# Fitting a minibinder to a bacterial phosphatase domain

How does a small protein grip a surface that is partly oily and partly charged? Nonpolar side chains reward close packing, while charged and polar groups need partners to make up for the water they lose. That is the problem posed by this stretch of helix and loop on our target, a bacterial phosphotyrosine protein phosphatase I domain-containing protein.

Target sequence: MPPESLQHVLFLCTGNSARSILAESVLQHRGGSRFQAHSAGSHPTGEVHPMALEVLAEAGYPHEGFQSKTWERFTSEAAPPLDFVLTVCDRAAGEGCPVWPGQPISAHWGLPDPAAIEGPASIRRNAFQQTLLRIEDRIAHFLRLARSANHPNDWKIGLSQAEFPEAPKPRPAE

Starting binder, 64 residues: GPEVYFVDPRYFDDNLPRLPIYDANFALMMQFIQDVIAEDPGLSEDEIMREAYRRLVEAVEAAQ

Co-folded model of the target and the binder:
Amino acid sequence: MPPESLQHVLFLCTGNSARSILAESVLQHRGGSRFQAHSAGSHPTGEVHPMALEVLAEAGYPHEGFQSKTWERFTSEAAPPLDFVLTVCDRAAGEGCPVWPGQPISAHWGLPDPAAIEGPASIRRNAFQQTLLRIEDRIAHFLRLARSANHPNDWKIGLSQAEFPEAPKPRPAE
Amino acid sequence: GPEVYFVDPRYFDDNLPRLPIYDANFALMMQFIQDVIAEDPGLSEDEIMREAYRRLVEAVEAAQ
Repeated sequence: MPPESLQHVLFLCTGNSARSILAESVLQHRGGSRFQAHSAGSHPTGEVHPMALEVLAEAGYPHEGFQSKTWERFTSEAAPPLDFVLTVCDRAAGEGCPVWPGQPISAHWGLPDPAAIEGPASIRRNAFQQTLLRIEDRIAHFLRLARSANHPNDWKIGLSQAEFPEAPKPRPAE
Repeated sequence: GPEVYFVDPRYFDDNLPRLPIYDANFALMMQFIQDVIAEDPGLSEDEIMREAYRRLVEAVEAAQ
């Protein structure tokens, strides 16, 4: 079969410091030469969270060269044309998840923000490790689709089947 | 496939069921961890995780 052309995938979250960085690194590593991963934020913190880099390094993923940056960098004429935009912000926690205008195939892969946990370092690191595991599952599904999807509709159907529902809100305390 | 648990087995109370790791349970567990820390920042790791997991089990059972 002929080689696939390089496809560009943008992962979006709010801060571009944790979830979208993890997803960018995992896809860049597992996607081989077929995909170029990118990440951005709607309200970037300006710094990649050190625990995101630590758990990536421990798991053998790329952990250098990442940057917290605005999604507006991907709207310029110099930016690569995007084939996919995947949001990983958490709507259930009230985060404003950006909607990408235009043509890229999109899906919402909402995840809680591990950077929001402030407790002991071991708990914070475990939150990043568990978030990485969820991202790996999502990326594995994405790559499985890449072997079988032939049309944008195949992607839209398959990616929507991988969308993860928002958690139900807990009942208010009495 | 093999069961994947996001919570270290040492945090399970023998009287609580083991829950599968689904996205909804993961999101709830993360929220409960945040809640427990905010309510009492002085708790140890074990105390935080055991209480958060107890709340997760309660929430899952109430939704049934």

Every structure and outcome here is computed, and none is measured at the bench. A script chooses the mutations, always in the binder, and each design is compared with the working design, the best one so far.

## The binder's first helix and its surroundings

How does F26D fare against the starting binder?

Result: It is predicted to fare worse. The binder's Phe26, in the first helix, rests against the target's Pro112, Gln130, Thr131 and Arg134. With aspartate there, no reliable binding pose emerges. A short, charged side chain probably cannot replace the ring's broad nonpolar surface, even with an arginine nearby.

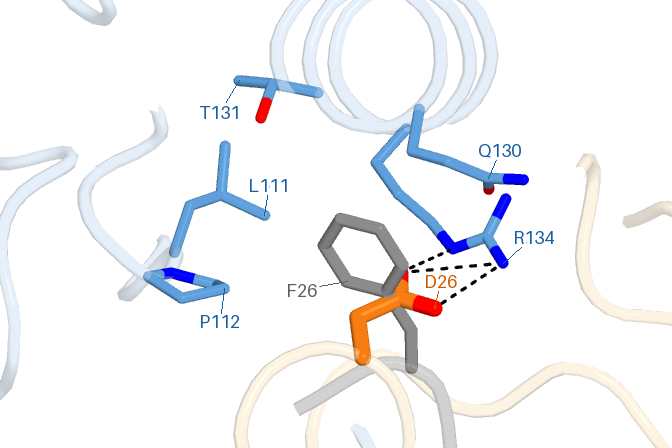
F26D near the target's Pro112, Gln130, Thr131 and Arg134, with the old side chain gray, the new one orange and target residues blue. In every panel, a dashed line is a polar contact in that particular model; some don't hold up in repeat predictions, and the text doesn't count them.

Do F6R, A24M, F26Y and A62Q together sacrifice binding strength?

Result: Yes, predicted strength falls. In the binder, Phe6 lies against the target's Gln130, Ala24 grazes its Ala167 and Pro168, and Ala62 has no lasting contact. Tyrosine keeps the ring at 26 but adds a hydroxyl that may be hard to accommodate. The pose becomes uncertain, and we cannot blame any one mutation.

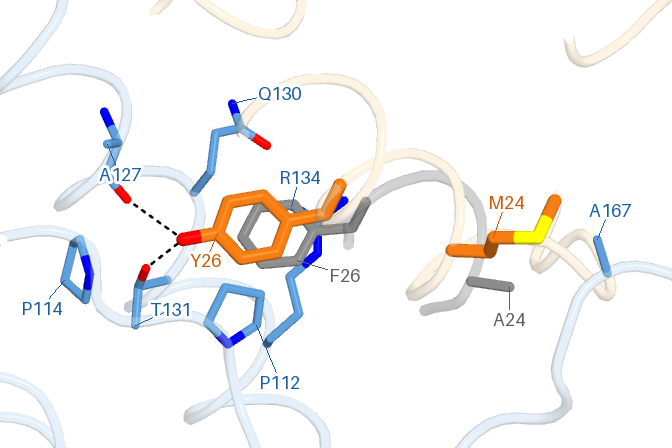
F26Y and A24M with the target's Pro112, Gln130, Thr131, Arg134 and Ala167.

Imagine changing only E45Q. How would affinity compare?

Result: Predicted affinity is lower. Glu45, in the binder's second helix, hydrogen-bonds to the target's Ser122 and leans on its Ile123. Glutamine does the same, and the binder's Gln34 even gains a hydrogen bond to the target's Ala116 backbone. The contacts do not explain the loss, though the missing negative charge may matter.

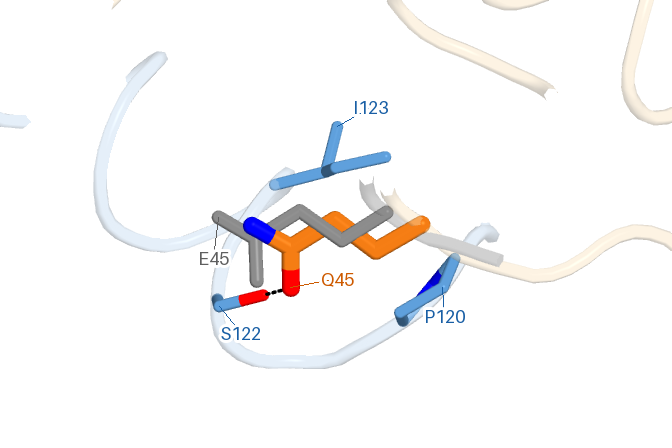
E45Q beside the target's Pro120, Ser122 and Ile123.

How would you characterise the outcome of F6H, I21Y, D23W and F26K together?

Result: Modelled binding is severely impaired, with no dependable pose. The binder's Ile21 only brushes the target's Arg134, but Asp23 forms a salt bridge with the target's Arg138 and touches its Phe164. Tryptophan cannot make that bridge, and lysine at 26 brings positive charge toward Arg134. Either could hurt, as could the other mutations.

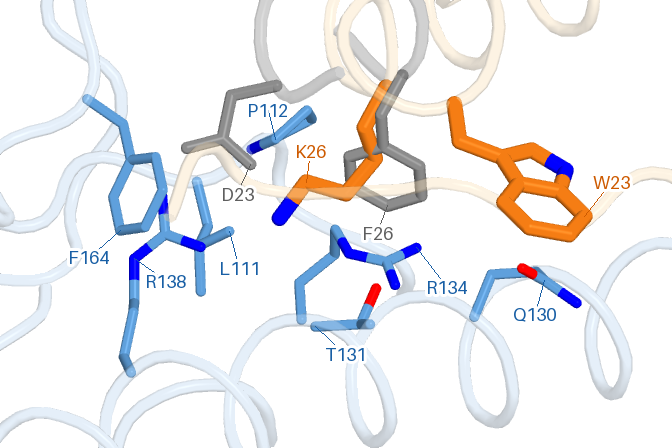
D23W and F26K overlaid on the earlier pose, near the target's Pro112, Arg134, Arg138 and Phe164.

Are F6Y, F26W, A27R and Q34W expected to increase affinity?

Result: No, a large decrease is expected. The binder's Ala27 just reaches the target's Pro112, and Gln34 rests on its Ile117. Every replacement is bigger than the original, so crowding may be why no convincing pose is found. The individual effects remain unknown.

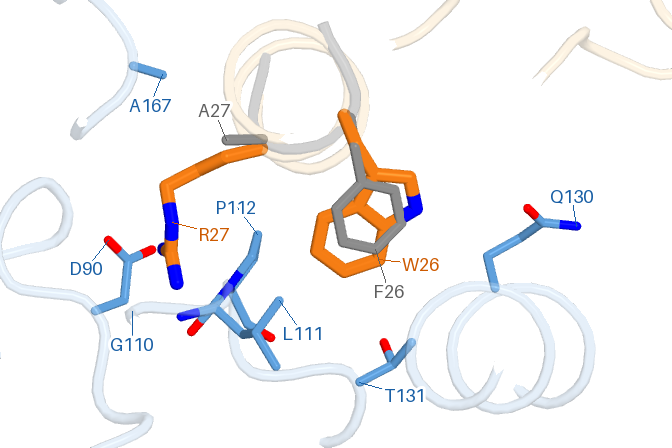
F26W and A27R overlaid on the earlier pose, near the target's Leu111, Pro112, Gln130 and Thr131.

## The target's stretch from Ile117 to Ile123

Is I37E a good idea or a bad one for binding?

Result: A bad one by prediction, as binding drops sharply. Ile37, in the binder's first helix, sits against the target's Gly119, and glutamate leaves the pose unresolved. Glycine has no side chain to pair with a charge, so this spot seems to suit a nonpolar cover.

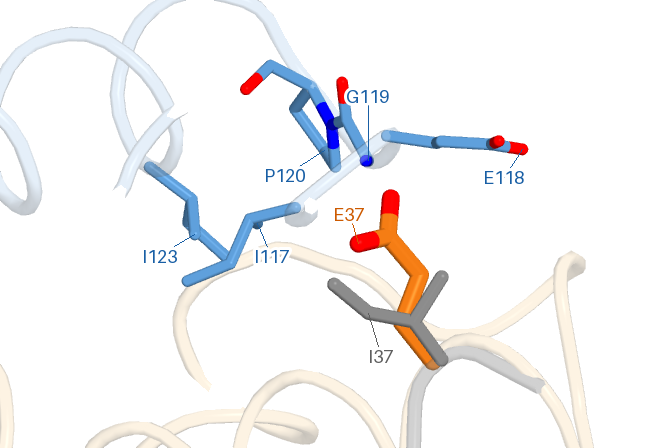
I37E overlaid on the earlier pose, beside the target's Glu118, Gly119 and Pro120.

How does I33Y fare against the working design?

Result: It fares worse in the prediction. The binder's Ile33 meets the target's Ile117, one branched hydrocarbon against another. Tyrosine gives no trustworthy pose, perhaps because its long ring and polar tip fit poorly here.

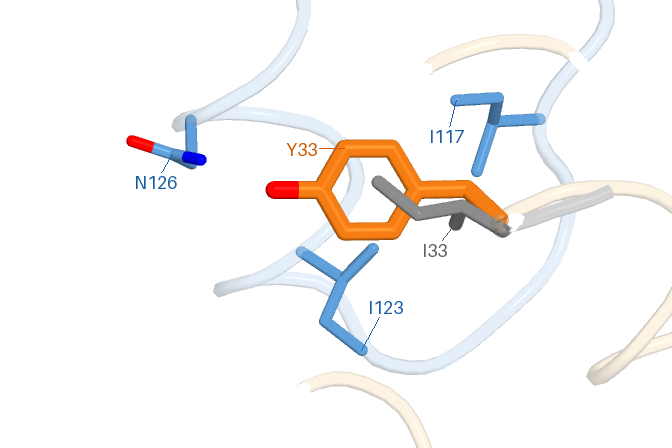
I33Y overlaid on the earlier pose, near the target's Ile117, Ile123 and Asn126.

Does E45K sacrifice binding strength?

Result: Yes, predicted strength falls steeply, and the pose is no longer dependable. The binder's Glu45 can accept a hydrogen bond from the target's Ser122, whereas lysine's charged tip can only donate. Since neutral glutamine costs something and positive lysine costs more, we can infer a preference for negative charge.

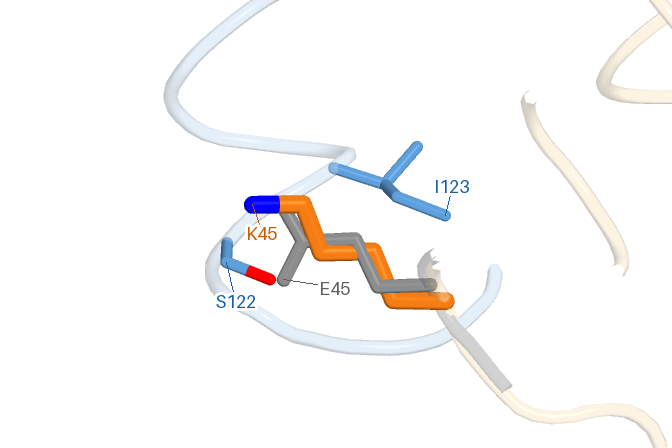
E45K beside the target's Ser122 and Ile123.

## Around the target's Gln130, Ile117 and Arg134

Suppose the only difference is F6M. How would affinity compare?

Result: Predicted affinity is roughly unchanged. In the binder's N-terminal loop, Phe6 lies against the target's Gln130, while Met6 hydrogen-bonds to it through the backbone. The ring appears dispensable, but the swap brings no gain, so the starting binder remains the working design.

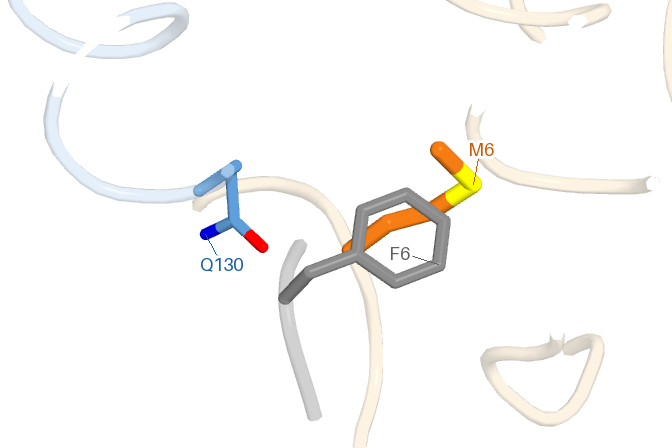
F6M next to the target's Gln130.

How would you characterise the outcome of Q34K?

Result: Modelled binding improves. Like the glutamine before it, the binder's Lys34 rests on the target's Ile117, and the pose shifts. Lysine's hydrocarbon stem may suit that neighbour, but the contact itself does not explain the gain. Q34K joins the working design.

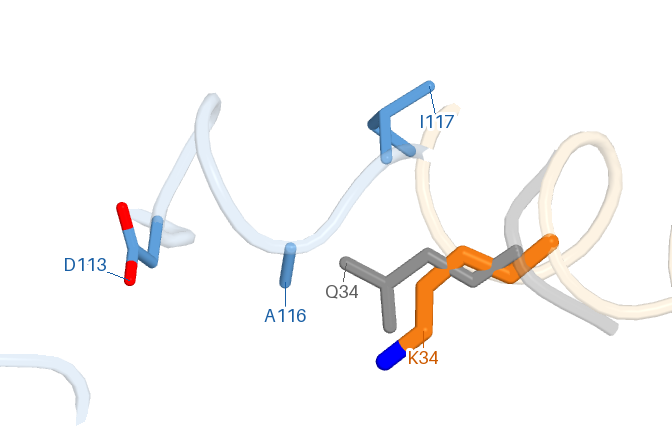
Q34K near the target's Asp113, Ala116 and Ile117.

Is I21N expected to increase affinity?

Result: Yes, an increase is expected. The binder's loop residue Ile21 now lies against the target's Arg134. Asparagine hydrogen-bonds to that arginine through both backbone and side chain. The binder's Asp23 also gains a salt bridge to Arg134, and its Tyr22 settles against the target's Ala167 and Pro168. Polar partners seem to serve the arginine better than hydrocarbon does, and I21N is carried forward.

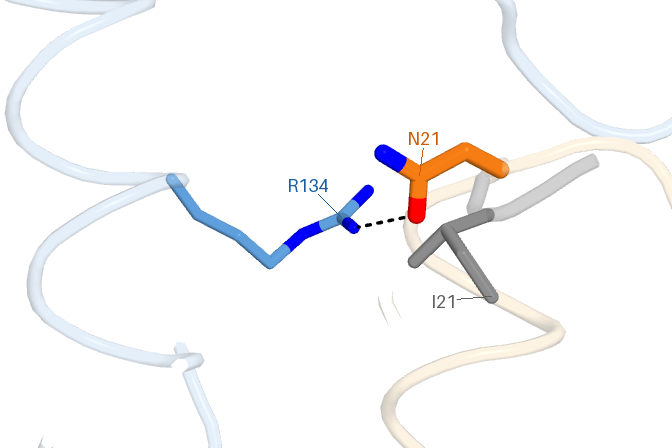
I21N at the target's Arg134, with the earlier binder overlaid on the new pose.

## The binder's N-terminal loop

What about D8P: good idea or bad idea?

Result: A bad idea here, with a large predicted drop and no reliable pose. The binder's Asp8 has no persistent contact with the target, so lost contacts cannot explain this. Proline restricts the backbone and might reshape the loop.

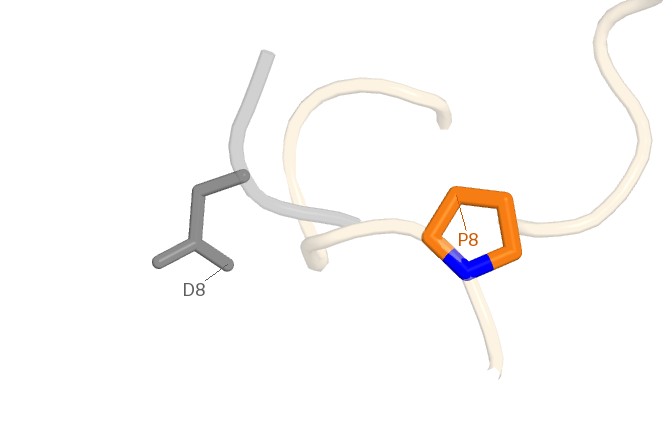
D8P overlaid on the earlier pose, with no target residue close enough to draw.

How does the combination V4R, D8P, N21T and Y22T fare?

Result: It is predicted to fare better. The binder's Val4 makes no lasting contact, but Arg4 forms salt bridges with the target's Asp137 and Glu166, lies along Leu133 and hydrogen-bonds to that leucine's backbone. Nearby, the binder's Pro2 reaches the target's Gln129, and the Glu3 backbone bonds to its Gln130.

There are losses too. The binder's Thr21 keeps only the backbone bond to the target's Arg134. Thr22 gives up tyrosine's backbone bond to Arg134 and its packing along the target's Pro165 to Pro168. The binder's Asp23 leaves the target's Phe164 and sits near the like-charged Glu163. Pro8 stays off the interface and, though harmful alone, is tolerated in this company. This design cannot apportion the credit, and all four mutations enter the working design.

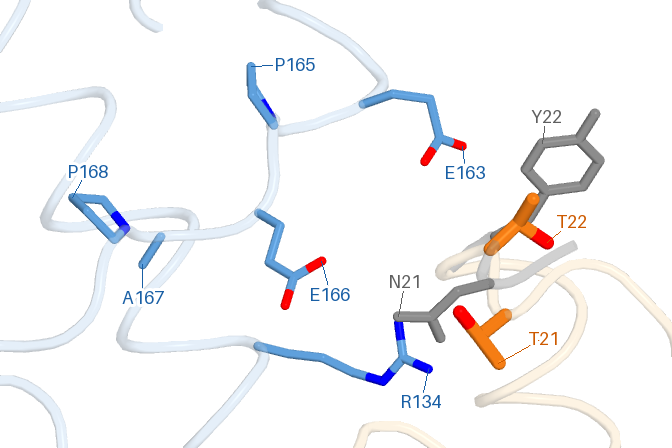
Y22T and N21T near the target's Arg134, Glu163, Glu166, Ala167 and Pro168.

Does R4K sacrifice binding strength?

Result: Yes, predicted strength declines. The binder's Lys4 still touches the target's Leu133 and pairs with its Asp137, but loses Glu166 and the bond to the Leu133 backbone. The pose shifts, and the binder's Pro2 and Glu3 lose their contacts. Charge alone seems insufficient, since arginine's broad guanidinium group can engage more partners at once. Arg4 stays.

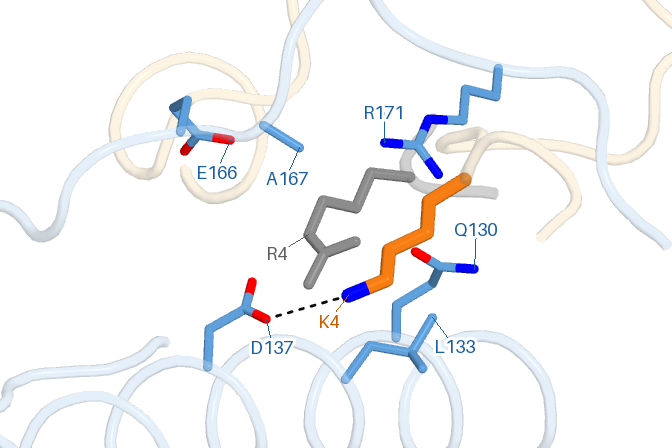
R4K near the target's Leu133, Asp137 and Glu166.

Imagine the working design with only P2N. How would affinity compare?

Result: Predicted affinity is comparable. The binder's Pro2 rests on the target's Gln129, whereas asparagine only skims its Leu133 and Lys169. The proline's contact probably contributes little, and the working design is unchanged.

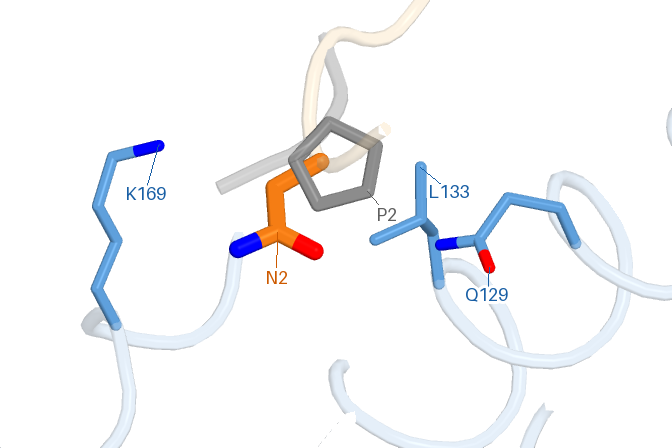
P2N near the target's Gln129, Leu133 and Lys169.

How would you characterise R4K, D23P, M30L and E45K together?

Result: Modelled binding is badly impaired, and no credible pose remains. Proline removes the charge that pairs the binder's Asp23 with the target's Arg134 and Arg138. Leucine may lack the reach of Met30, which spans the target's Pro112, Pro114, Ile117 and Ala127. Yet R4K and E45K each hurt alone, so we cannot judge D23P or M30L separately.

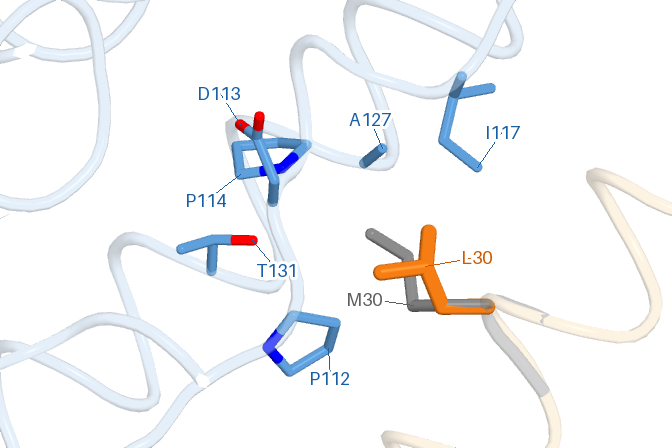
M30L overlaid on the earlier pose, among the target's Pro112, Pro114, Ile117 and Ala127.

Is R4V expected to increase affinity?

Result: No, a large decrease is expected. Back at the binder's position 4, valine only grazes the target's Gln130 and Leu133. The salt bridges and the hydrogen bond vanish, along with the contacts of the binder's Pro2 and Glu3. Because this undoes V4R alone, it shows how much the working design depends on arginine, which probably anchors the loop.

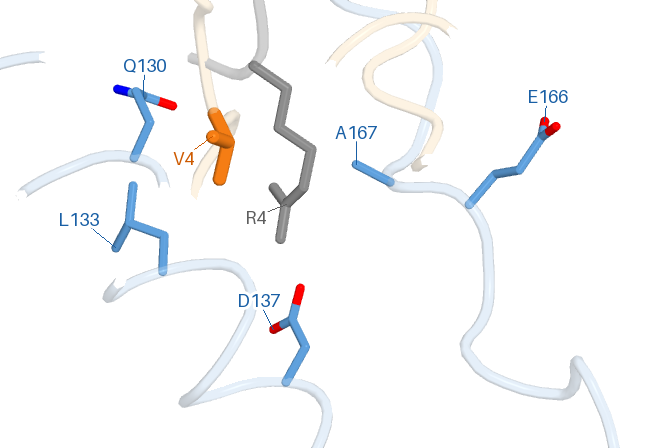
R4V near the target's Gln130, Leu133, Asp137 and Glu166.

## What this target wants

The best design carries V4R, D8P, I21T, Y22T and Q34K. It is predicted to bind far better than the starting binder, and its interface is modelled with confidence.

Final binder: GPERYFVPPRYFDDNLPRLPTTDANFALMMQFIKDVIAEDPGLSEDEIMREAYRRLVEAVEAAQ

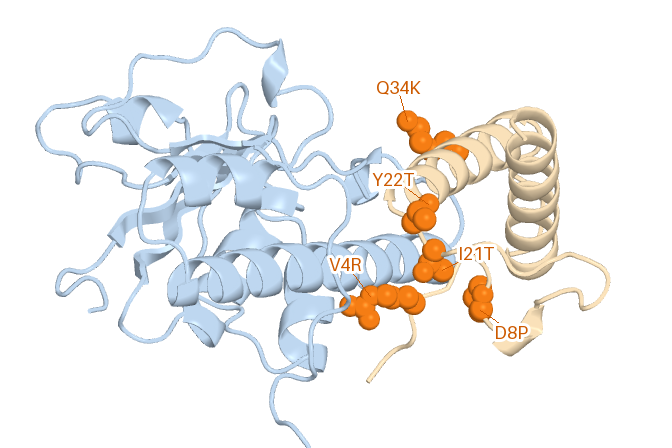
The final complex, with the target pale blue, the binder pale orange and side chains that differ from the start shown as orange spheres.

The predictions favor a nonpolar centre on the binder's first helix: Phe26 against the target's Pro112, Gln130 and Arg134, Ile33 against its Ile117, and Ile37 over its Gly119. The binder's Met30, Ile48 and Met49 extend this surface, though none is tested alone.

Around that centre, they favor well-matched polar groups. Binder position 4 does best with arginine, bridging the target's Asp137 and Glu166, and position 45 with glutamate, facing its Ser122. The binder's Asp23 pairs with the target's Arg134 and Arg138. At binder position 21, asparagine beats isoleucine, and threonine keeps the backbone bond to Arg134. Lysine is preferred to glutamine at 34, while positions 2 and 6 each tolerate the single swap tried.

The predictions argue against acids at binder positions 26 and 37, tyrosine at 33, removing or reversing the charge at 45, and replacing Arg4, even with lysine. They also favor caution with proline at 8, whose effect depends on the mutations that accompany it.